The target was uS11, a protein of the small ribosomal subunit. Its binding site covered the face and one edge of a β-sheet, together with neighbouring loops and a helix. The binder was an 85-residue minibinder of mixed helices and strands.

Target sequence: MAKTNNAKTVSTSEKKRKQKKFNIQKAQAHIHASFNNTIITITNEKGEAITWSSGGALGYKGSKKSTPFVAQQAAASCAKILKDYGVQEISIFVKGLGPGREAAIRGIQGTGLAVLSIKDVTSAPHNGCRAPRAPRK

Starting binder sequence: SAEEVFEFLRAFAGNERHYEAFKRFLRREIAAGEIEAHIDDGNPVFSFRNARALRGFERGMKEFLADNPEMLRDFEEMMREVHSQ

Here is the predicted structure of the unmutated complex.
Amino acid sequence: MAKTNNAKTVSTSEKKRKQKKFNIQKAQAHIHASFNNTIITITNEKGEAITWSSGGALGYKGSKKSTPFVAQQAAASCAKILKDYGVQEISIFVKGLGPGREAAIRGIQGTGLAVLSIKDVTSAPHNGCRAPRAPRK
Amino acid sequence: SAEEVFEFLRAFAGNERHYEAFKRFLRREIAAGEIEAHIDDGNPVFSFRNARALRGFERGMKEFLADNPEMLRDFEEMMREVHSQ
Repeated sequence: MAKTNNAKTVSTSEKKRKQKKFNIQKAQAHIHASFNNTIITITNEKGEAITWSSGGALGYKGSKKSTPFVAQQAAASCAKILKDYGVQEISIFVKGLGPGREAAIRGIQGTGLAVLSIKDVTSAPHNGCRAPRAPRK
Repeated sequence: SAEEVFEFLRAFAGNERHYEAFKRFLRREIAAGEIEAHIDDGNPVFSFRNARALRGFERGMKEFLADNPEMLRDFEEMMREVHSQ
């Protein structure tokens, strides 16, 4: 009957695991979907990047374009790594109108992480800013 | 493996000198355990131990993309968004 009812022992074991790995409960997924590439950056709550991946146009010899399937795989790969770090919740920030946009979101959602929000951070329409690197006459 | 990541980056490189510099940086950080790199389902995946490793990666990637202005702009906009959160 020397069994102690202290929860403190369990607490100590949890500390050892935290020292061995990132202590991350919530992460952010930043998706940048251009027409040629889908870039996924995963950060902690402080905005410090944890993982980075890209479904790139040059990475697949049979297709020279970013495809939804490749983007979904890249996003899912990042999200699976987060689960290995103990992440349970994720907020998604998506920018751009490339073909991988929706697929990357689905790739993250399909991993079982609790998606807290999906926010479109695409800036104002492009015609105001540029393309016209054109010289003036 | 890291070698597969380097082959991926080489196919994407517009400048051999920038590719070699980035590859050298990555090899050093991987050997030090500060960056992990591998290919997963045909896509590169990088993981960072700390903010210093991320900053080094960000700097190296910008130089690597210097001859690919569309990708450089996408990368810089991505990192700006990341830092604003």

All structures and binding effects described here were computed, not measured. Each variant was built on and compared with the best design so far, called the reference, which was initially the starting design. All edits were in the binder.

## Variant 1: N43Y

The N43Y variant's affinity was predicted to be far lower than that of the reference. Asn43, in the binder's second strand, had hydrogen-bonded to the backbone of target Val70 and rested against target Ala74. With tyrosine, the binder could not be placed reliably. The large ring probably could neither fit beside the target helix nor reproduce the small amide's bond.

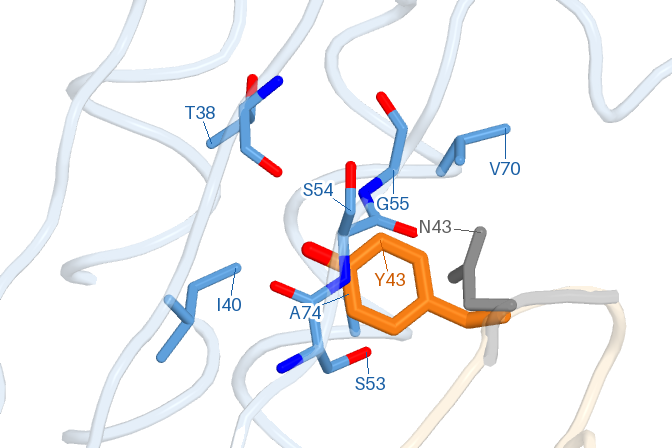
N43Y laid onto the reference pose, with the old side chain gray, the new one orange and target residues, including Ser53, Val70 and Ala74, blue. The close-ups each come from a single predicted structure, whose polar contacts are dashed; the text counts only contacts that most of the models share.

## Variant 2: F75R

The F75R variant showed greatly reduced binding in the prediction. Phe75, in the binder's fourth helix, had packed against target Trp52, and the variant gave no dependable bound structure. Arginine likely removed an aromatic contact while bringing a charge into nonpolar surroundings.

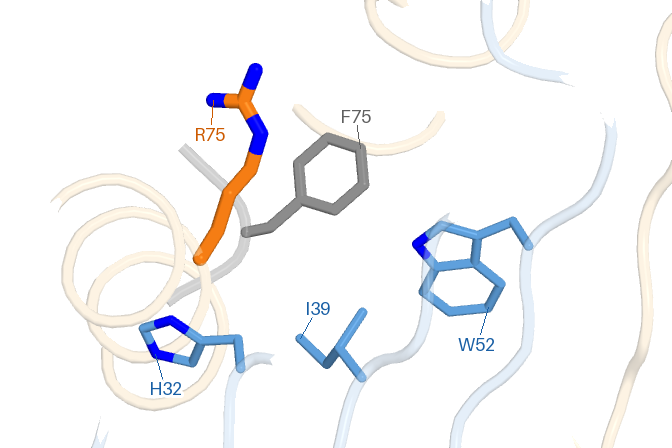
F75R laid onto the reference pose, with target His32, Ile39 and Trp52.

## Variant 3: F57V

The main point about F57V was that it sharply weakened the modelled interaction. Phe57 had reached target Trp52 from the binder's third helix, and after the edit the binding geometry was uncertain. Valine is also nonpolar but much shorter, which suggested that this position needed the reach or flat surface of the ring.

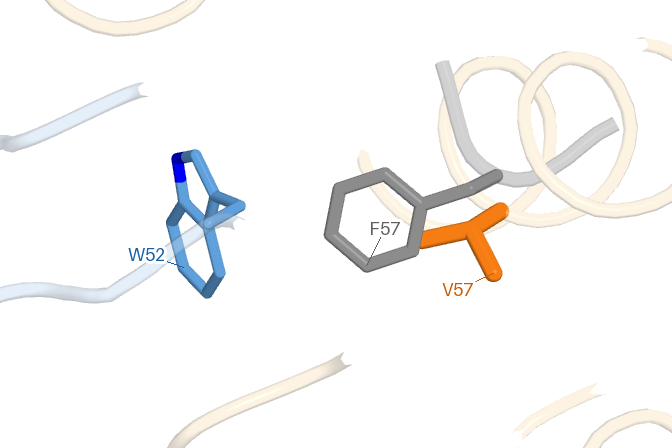
F57V beside target Trp52.

## Variant 4: F48I/R49K

F48I/R49K was expected to leave the binder holding the target less tightly. Phe48, in the second strand, had lain against target Ala49 and Trp52 and shared a backbone hydrogen bond with target Ile50. Binder Arg49, in the following loop, had made no lasting contact. The variant had no reliable placement, and loss of the ring was the likelier cause, although the edits were not separated.

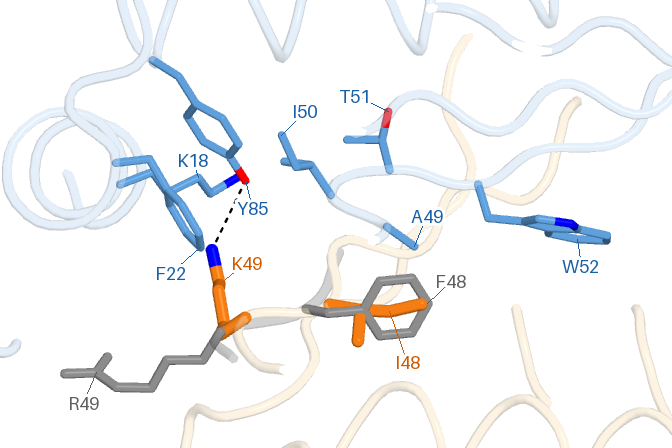
F48I/R49K with target residues including Ala49, Ile50, Thr51 and Trp52.

## Variant 5: F48D

The F48D variant's computed affinity was far below that of the reference, and no trustworthy complex emerged. Aspartate put a short, charged side chain where the ring had covered target Ala49 and Trp52. The loss was greater than with F48I/R49K, consistent with a nonpolar patch that tolerated charge even less than a smaller hydrophobic group.

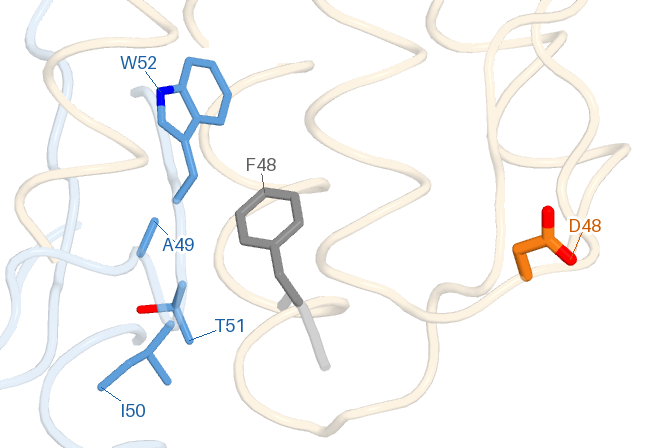
F48D laid onto the reference pose, with target Ala49, Ile50, Thr51 and Trp52.

## Variant 6: N43M/E77D

The N43M/E77D variant showed reduced predicted binding, and its position on the target was unresolved. Methionine could not donate the hydrogen bond that Asn43 had made to the backbone of target Val70. In the fourth helix, aspartate had less reach than Glu77, which had touched target His32. Either edit might have been responsible, and the starting design remained the reference.

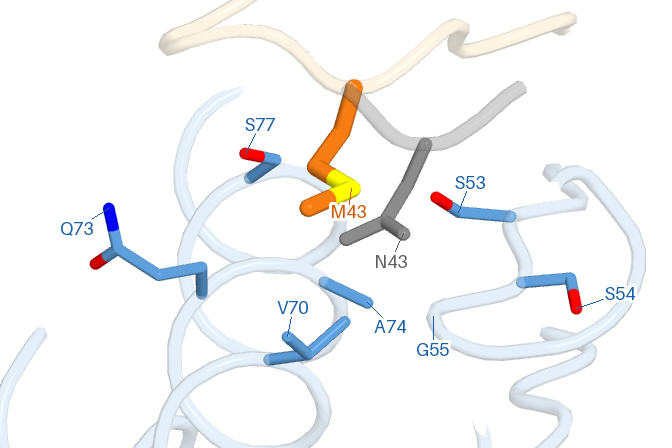
N43M with target residues including Val70, Gln73 and Ala74.

## Variant 7: M78A

The central result for M78A was a much stronger predicted interaction. Met78, in the fourth helix, had pressed against His30, Ile31, His32, Ile39 and Thr41 on the target's sheet. Alanine kept only the His32 and Ile39 contacts, and binder Asp74 stopped packing against target His32.

The lost contacts did not themselves explain the gain. Methionine may have crowded the sheet, whereas alanine, small and well suited to helices, may have let the helix settle. This variant became the reference.

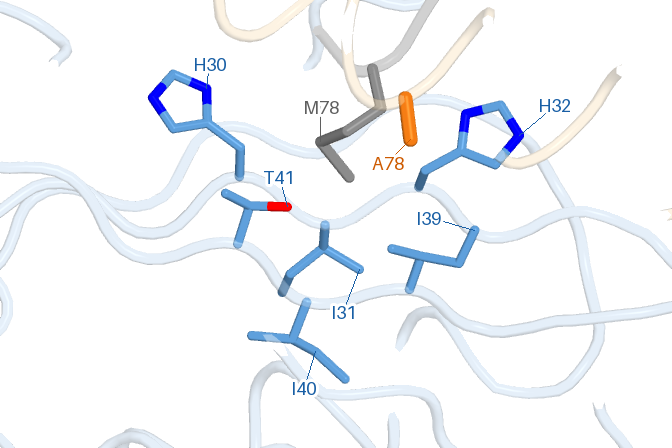
M78A with target residues including His30, His32, Ile39 and Thr41.

## Variant 8: F12R

By prediction, F12R left the binder gripping the target more tightly. In the reference, Phe12 of the first helix had leaned on target Ala57, Leu58 and Tyr60, whereas arginine made no persistent contact. A charged side chain may have suited this edge of the interface, but the contacts offered no direct explanation. The edit was carried forward with M78A.

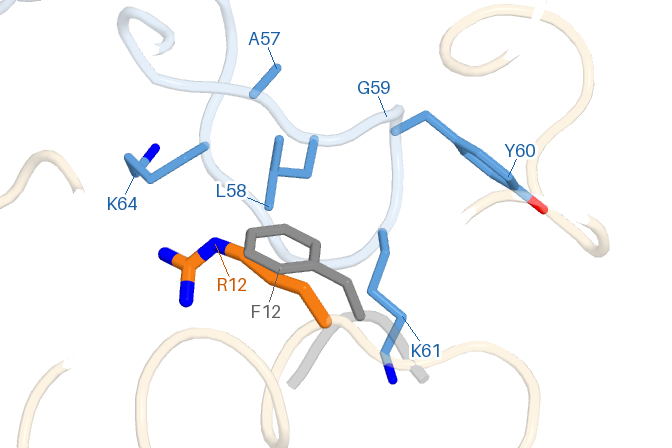
F12R with target residues including Ala57, Leu58, Gly59 and Tyr60.

## Variant 9: F64Y

The F64Y variant's modelled affinity was close to that of the reference. Phe64, in the third helix, had not consistently touched the target, while tyrosine, longer by a hydroxyl group, reached target Gly59. This added loop contact apparently mattered little, and the edit was not kept.

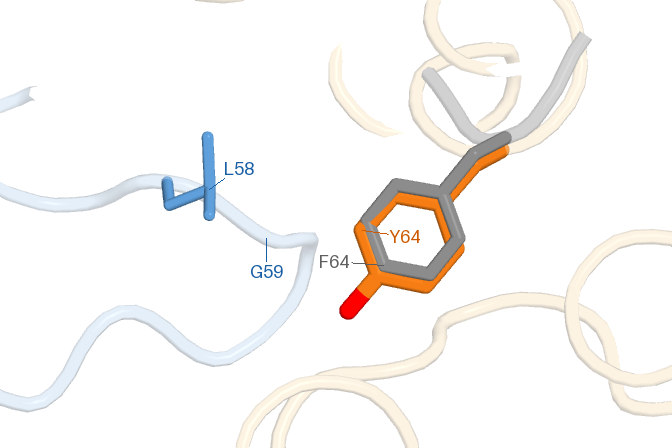
F64Y beside target Leu58 and Gly59.

## Variant 10: A51E/E81D

The A51E/E81D variant showed essentially unchanged binding in the calculations. In the third helix, Ala51 had lacked a stable contact, and glutamate only grazed the like-charged target Glu48. In the fourth, Asp81 traded the contact of Glu81 with target Val121 for packing and a salt bridge with target Lys95. Binder Gln85 lost contact with target His30 and Phe93, possibly offsetting the new charge pair. Neither edit was retained.

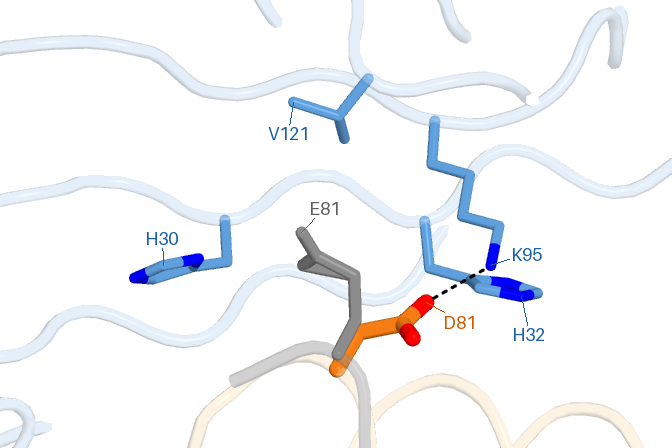
E81D with target His30, His32, Lys95 and Val121.

## Variant 11: E81D

Taken alone, E81D left the predicted strength of the interaction about where it was. Aspartate again exchanged target Val121 for a salt bridge with target Lys95, and binder Gln85 again lost target Phe93. This argued against A51E having masked a benefit. Surface salt bridges often barely repay the cost of displacing water, which may have applied here. The reference stood.

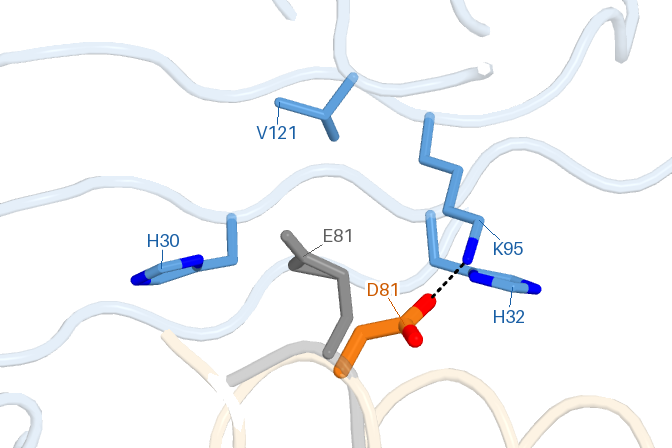
E81D as a single edit, with target His30, His32, Lys95 and Val121.

## Variant 12: D41G/L54F

D41G/L54F was expected to make the binder hold the target more tightly. Asp41, in the loop between the binder's strands, had rested on target Gln73, which glycine scarcely reached. In the third helix, Phe54 contacted target Ala49, as leucine had. Glycine may have eased the turn, or the ring may have filled the space over Ala49 more fully, but neither edit was tested alone. Both joined the reference.

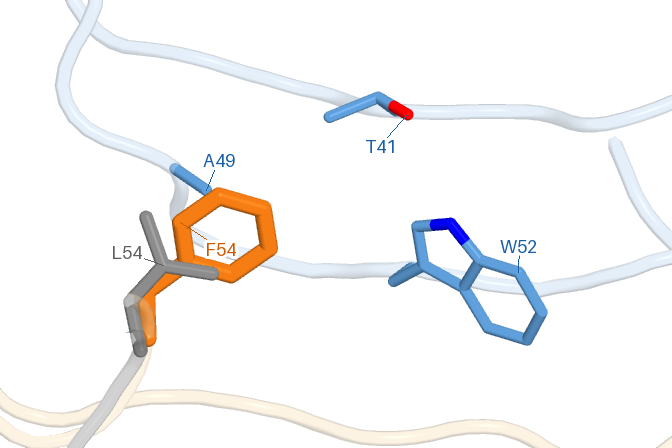
L54F with target Thr41, Ala49 and Trp52.

## Variant 13: S47V

The S47V variant's affinity was computed to be near that of the reference. Ser47, in the second strand, had only brushed target Ile50, Thr51, Ile81 and Tyr85, whereas valine packed against Thr51, Ile81 and Tyr85. Valine generally suits strands and nonpolar neighbours, so the contacts did not explain the absence of a gain. The edit was set aside.

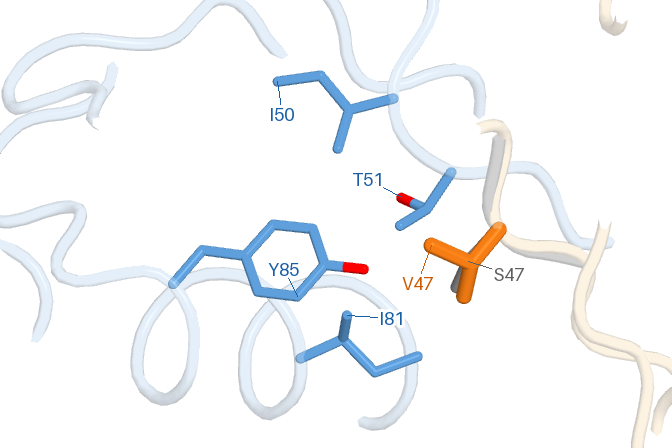
S47V with target Ile50, Thr51, Ile81 and Tyr85.

## Variant 14: R80T/E81W

The R80T/E81W variant showed about the same predicted binding. Position 80, in the fourth helix, made no regular contact as arginine or threonine. In the current reference, Glu81 hydrogen-bonded to target His30 and lay against it and Val121. Tryptophan lost that bond but spread over target His30, Ile31, His32, Phe93, Val94, Lys95 and Val121.

Elsewhere, binder Met71 exchanged target Ala57 for Ile39, and binder Phe48 and Gln85 lost packing with target Ile50 and Phe93, respectively. These shifts may have cancelled any benefit of the broad ring, and neither edit was kept.

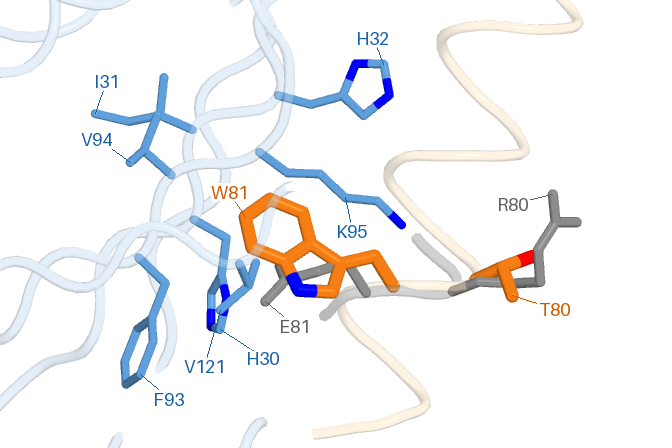
R80T/E81W with target residues including His30, Phe93, Lys95 and Val121.

## Variant 15: E81Q

The point to note about E81Q was that it hardly altered the modelled binding strength. Glutamine gave up the contacts with target His30, hydrogen-bonded to the backbone of target Ile31 and Phe93, and lay against Lys95 and Val121. Binder Met79 lost its contact with target Thr41. Position 81 thus appeared not to require a negative charge, and the reference kept its glutamate.

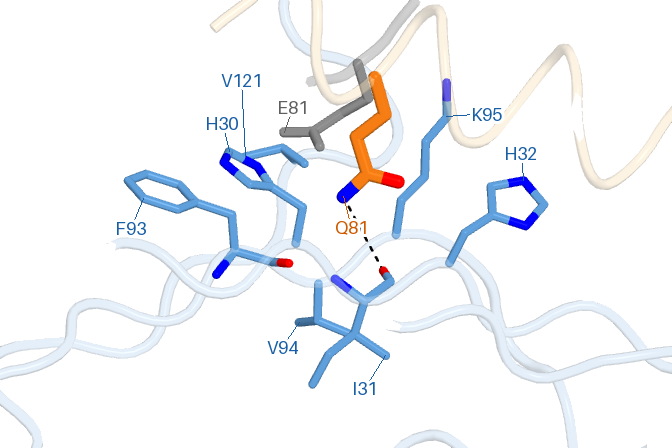
E81Q with target residues including His30, Ile31, Phe93 and Lys95.

## Variant 16: R12A

R12A was predicted to leave the binder attached about as tightly. In the current reference, Arg12 lay against target Leu58 and Gly59, and alanine retained only Leu58. The earlier gain from F12R may therefore have come more from removing phenylalanine than from adding a charge. Arg12 was retained.

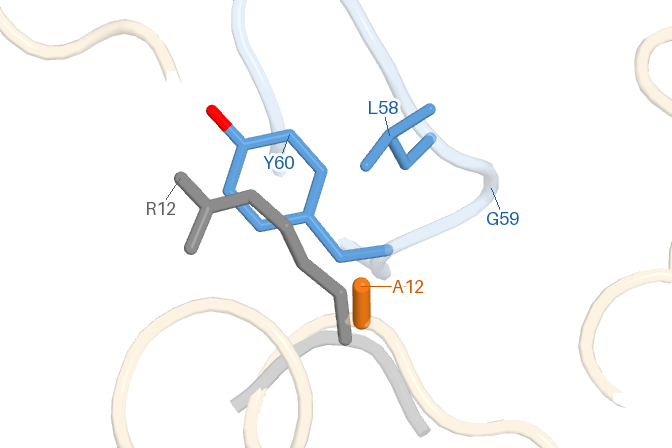
R12A with target Leu58, Gly59 and Tyr60.

## Variant 17: L65S

The L65S variant's expected affinity was similar to that of the reference. Leu65, in the third helix, had touched target Leu58, and the small, polar serine lost this contact. Binder Met71 exchanged target Ala57 for Trp52, while binder Asp74 gained hydrogen bonds to target His32 and Asn37. The leucine contact may have been minor, or these adjustments may have compensated. The edit was not adopted.

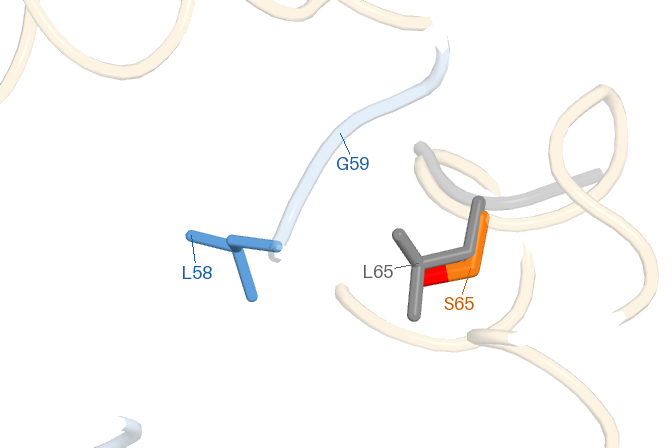
L65S beside target Leu58 and Gly59.

## Variant 18: S47V/E81D

The S47V/E81D variant showed no clear change in computed binding. Valine again turned the glancing contacts of serine into packing with target Thr51, Ile81 and Tyr85. Aspartate replaced the glutamate's contacts with target His30 and Val121 with a salt bridge to Lys95. Edits that had been neutral separately were thus neutral together, and the reference stood.

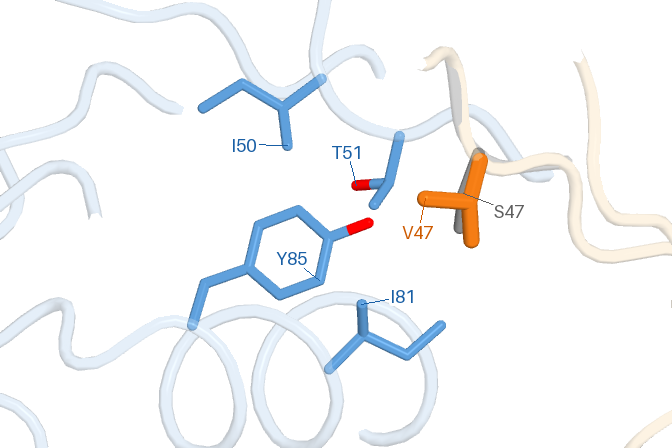
S47V in the paired variant, with target Ile50, Thr51, Ile81 and Tyr85.

## Final design and target preferences

The best design was variant 12, which carried F12R/D41G/L54F/M78A and was predicted to bind far better than the starting design.

Final binder sequence: SAEEVFEFLRARAGNERHYEAFKRFLRREIAAGEIEAHIDGGNPVFSFRNARAFRGFERGMKEFLADNPEMLRDFEEAMREVHSQ

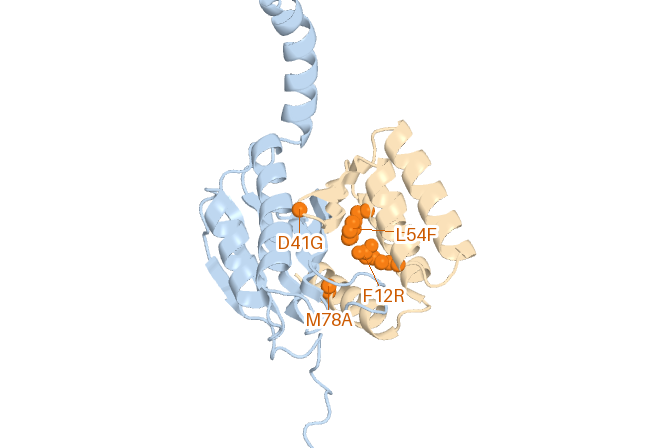
The whole final complex, with the target pale blue, the binder pale orange and the side chains changed by F12R/D41G/L54F/M78A as orange spheres.

The predictions favored a binder that paired a strand with the edge of the target's sheet and surrounded target Trp52 with nonpolar side chains. Binder Pro44, Phe46 and Phe48 used their backbones to hydrogen-bond to target Ser53, Trp52 and Ile50, respectively, while binder Phe46, Phe48, Phe57, Met61 and Phe75 packed around the tryptophan. Phenylalanine was preferred at binder positions 48, 57 and 75, where variants with smaller or charged residues fared worse. At position 43, asparagine, bonded to the backbone of target Val70, was preferred to the bulkier residues tried.

Where the fourth helix crossed target His32 and Ile39, the predictions strongly favored a small alanine over methionine at binder position 78. They also favored arginine over phenylalanine at position 12, with alanine serving about as well, and Gly41 with Phe54 as a pair. Binder positions 47, 51, 64, 65, 80 and 81 tolerated the edits tried, and extra packing or a new salt bridge among them brought no clear predicted gain. The changes to avoid were shrinking or charging the aromatic cluster around target Trp52, replacing binder Asn43 with a larger side chain, and restoring bulk at binder position 78.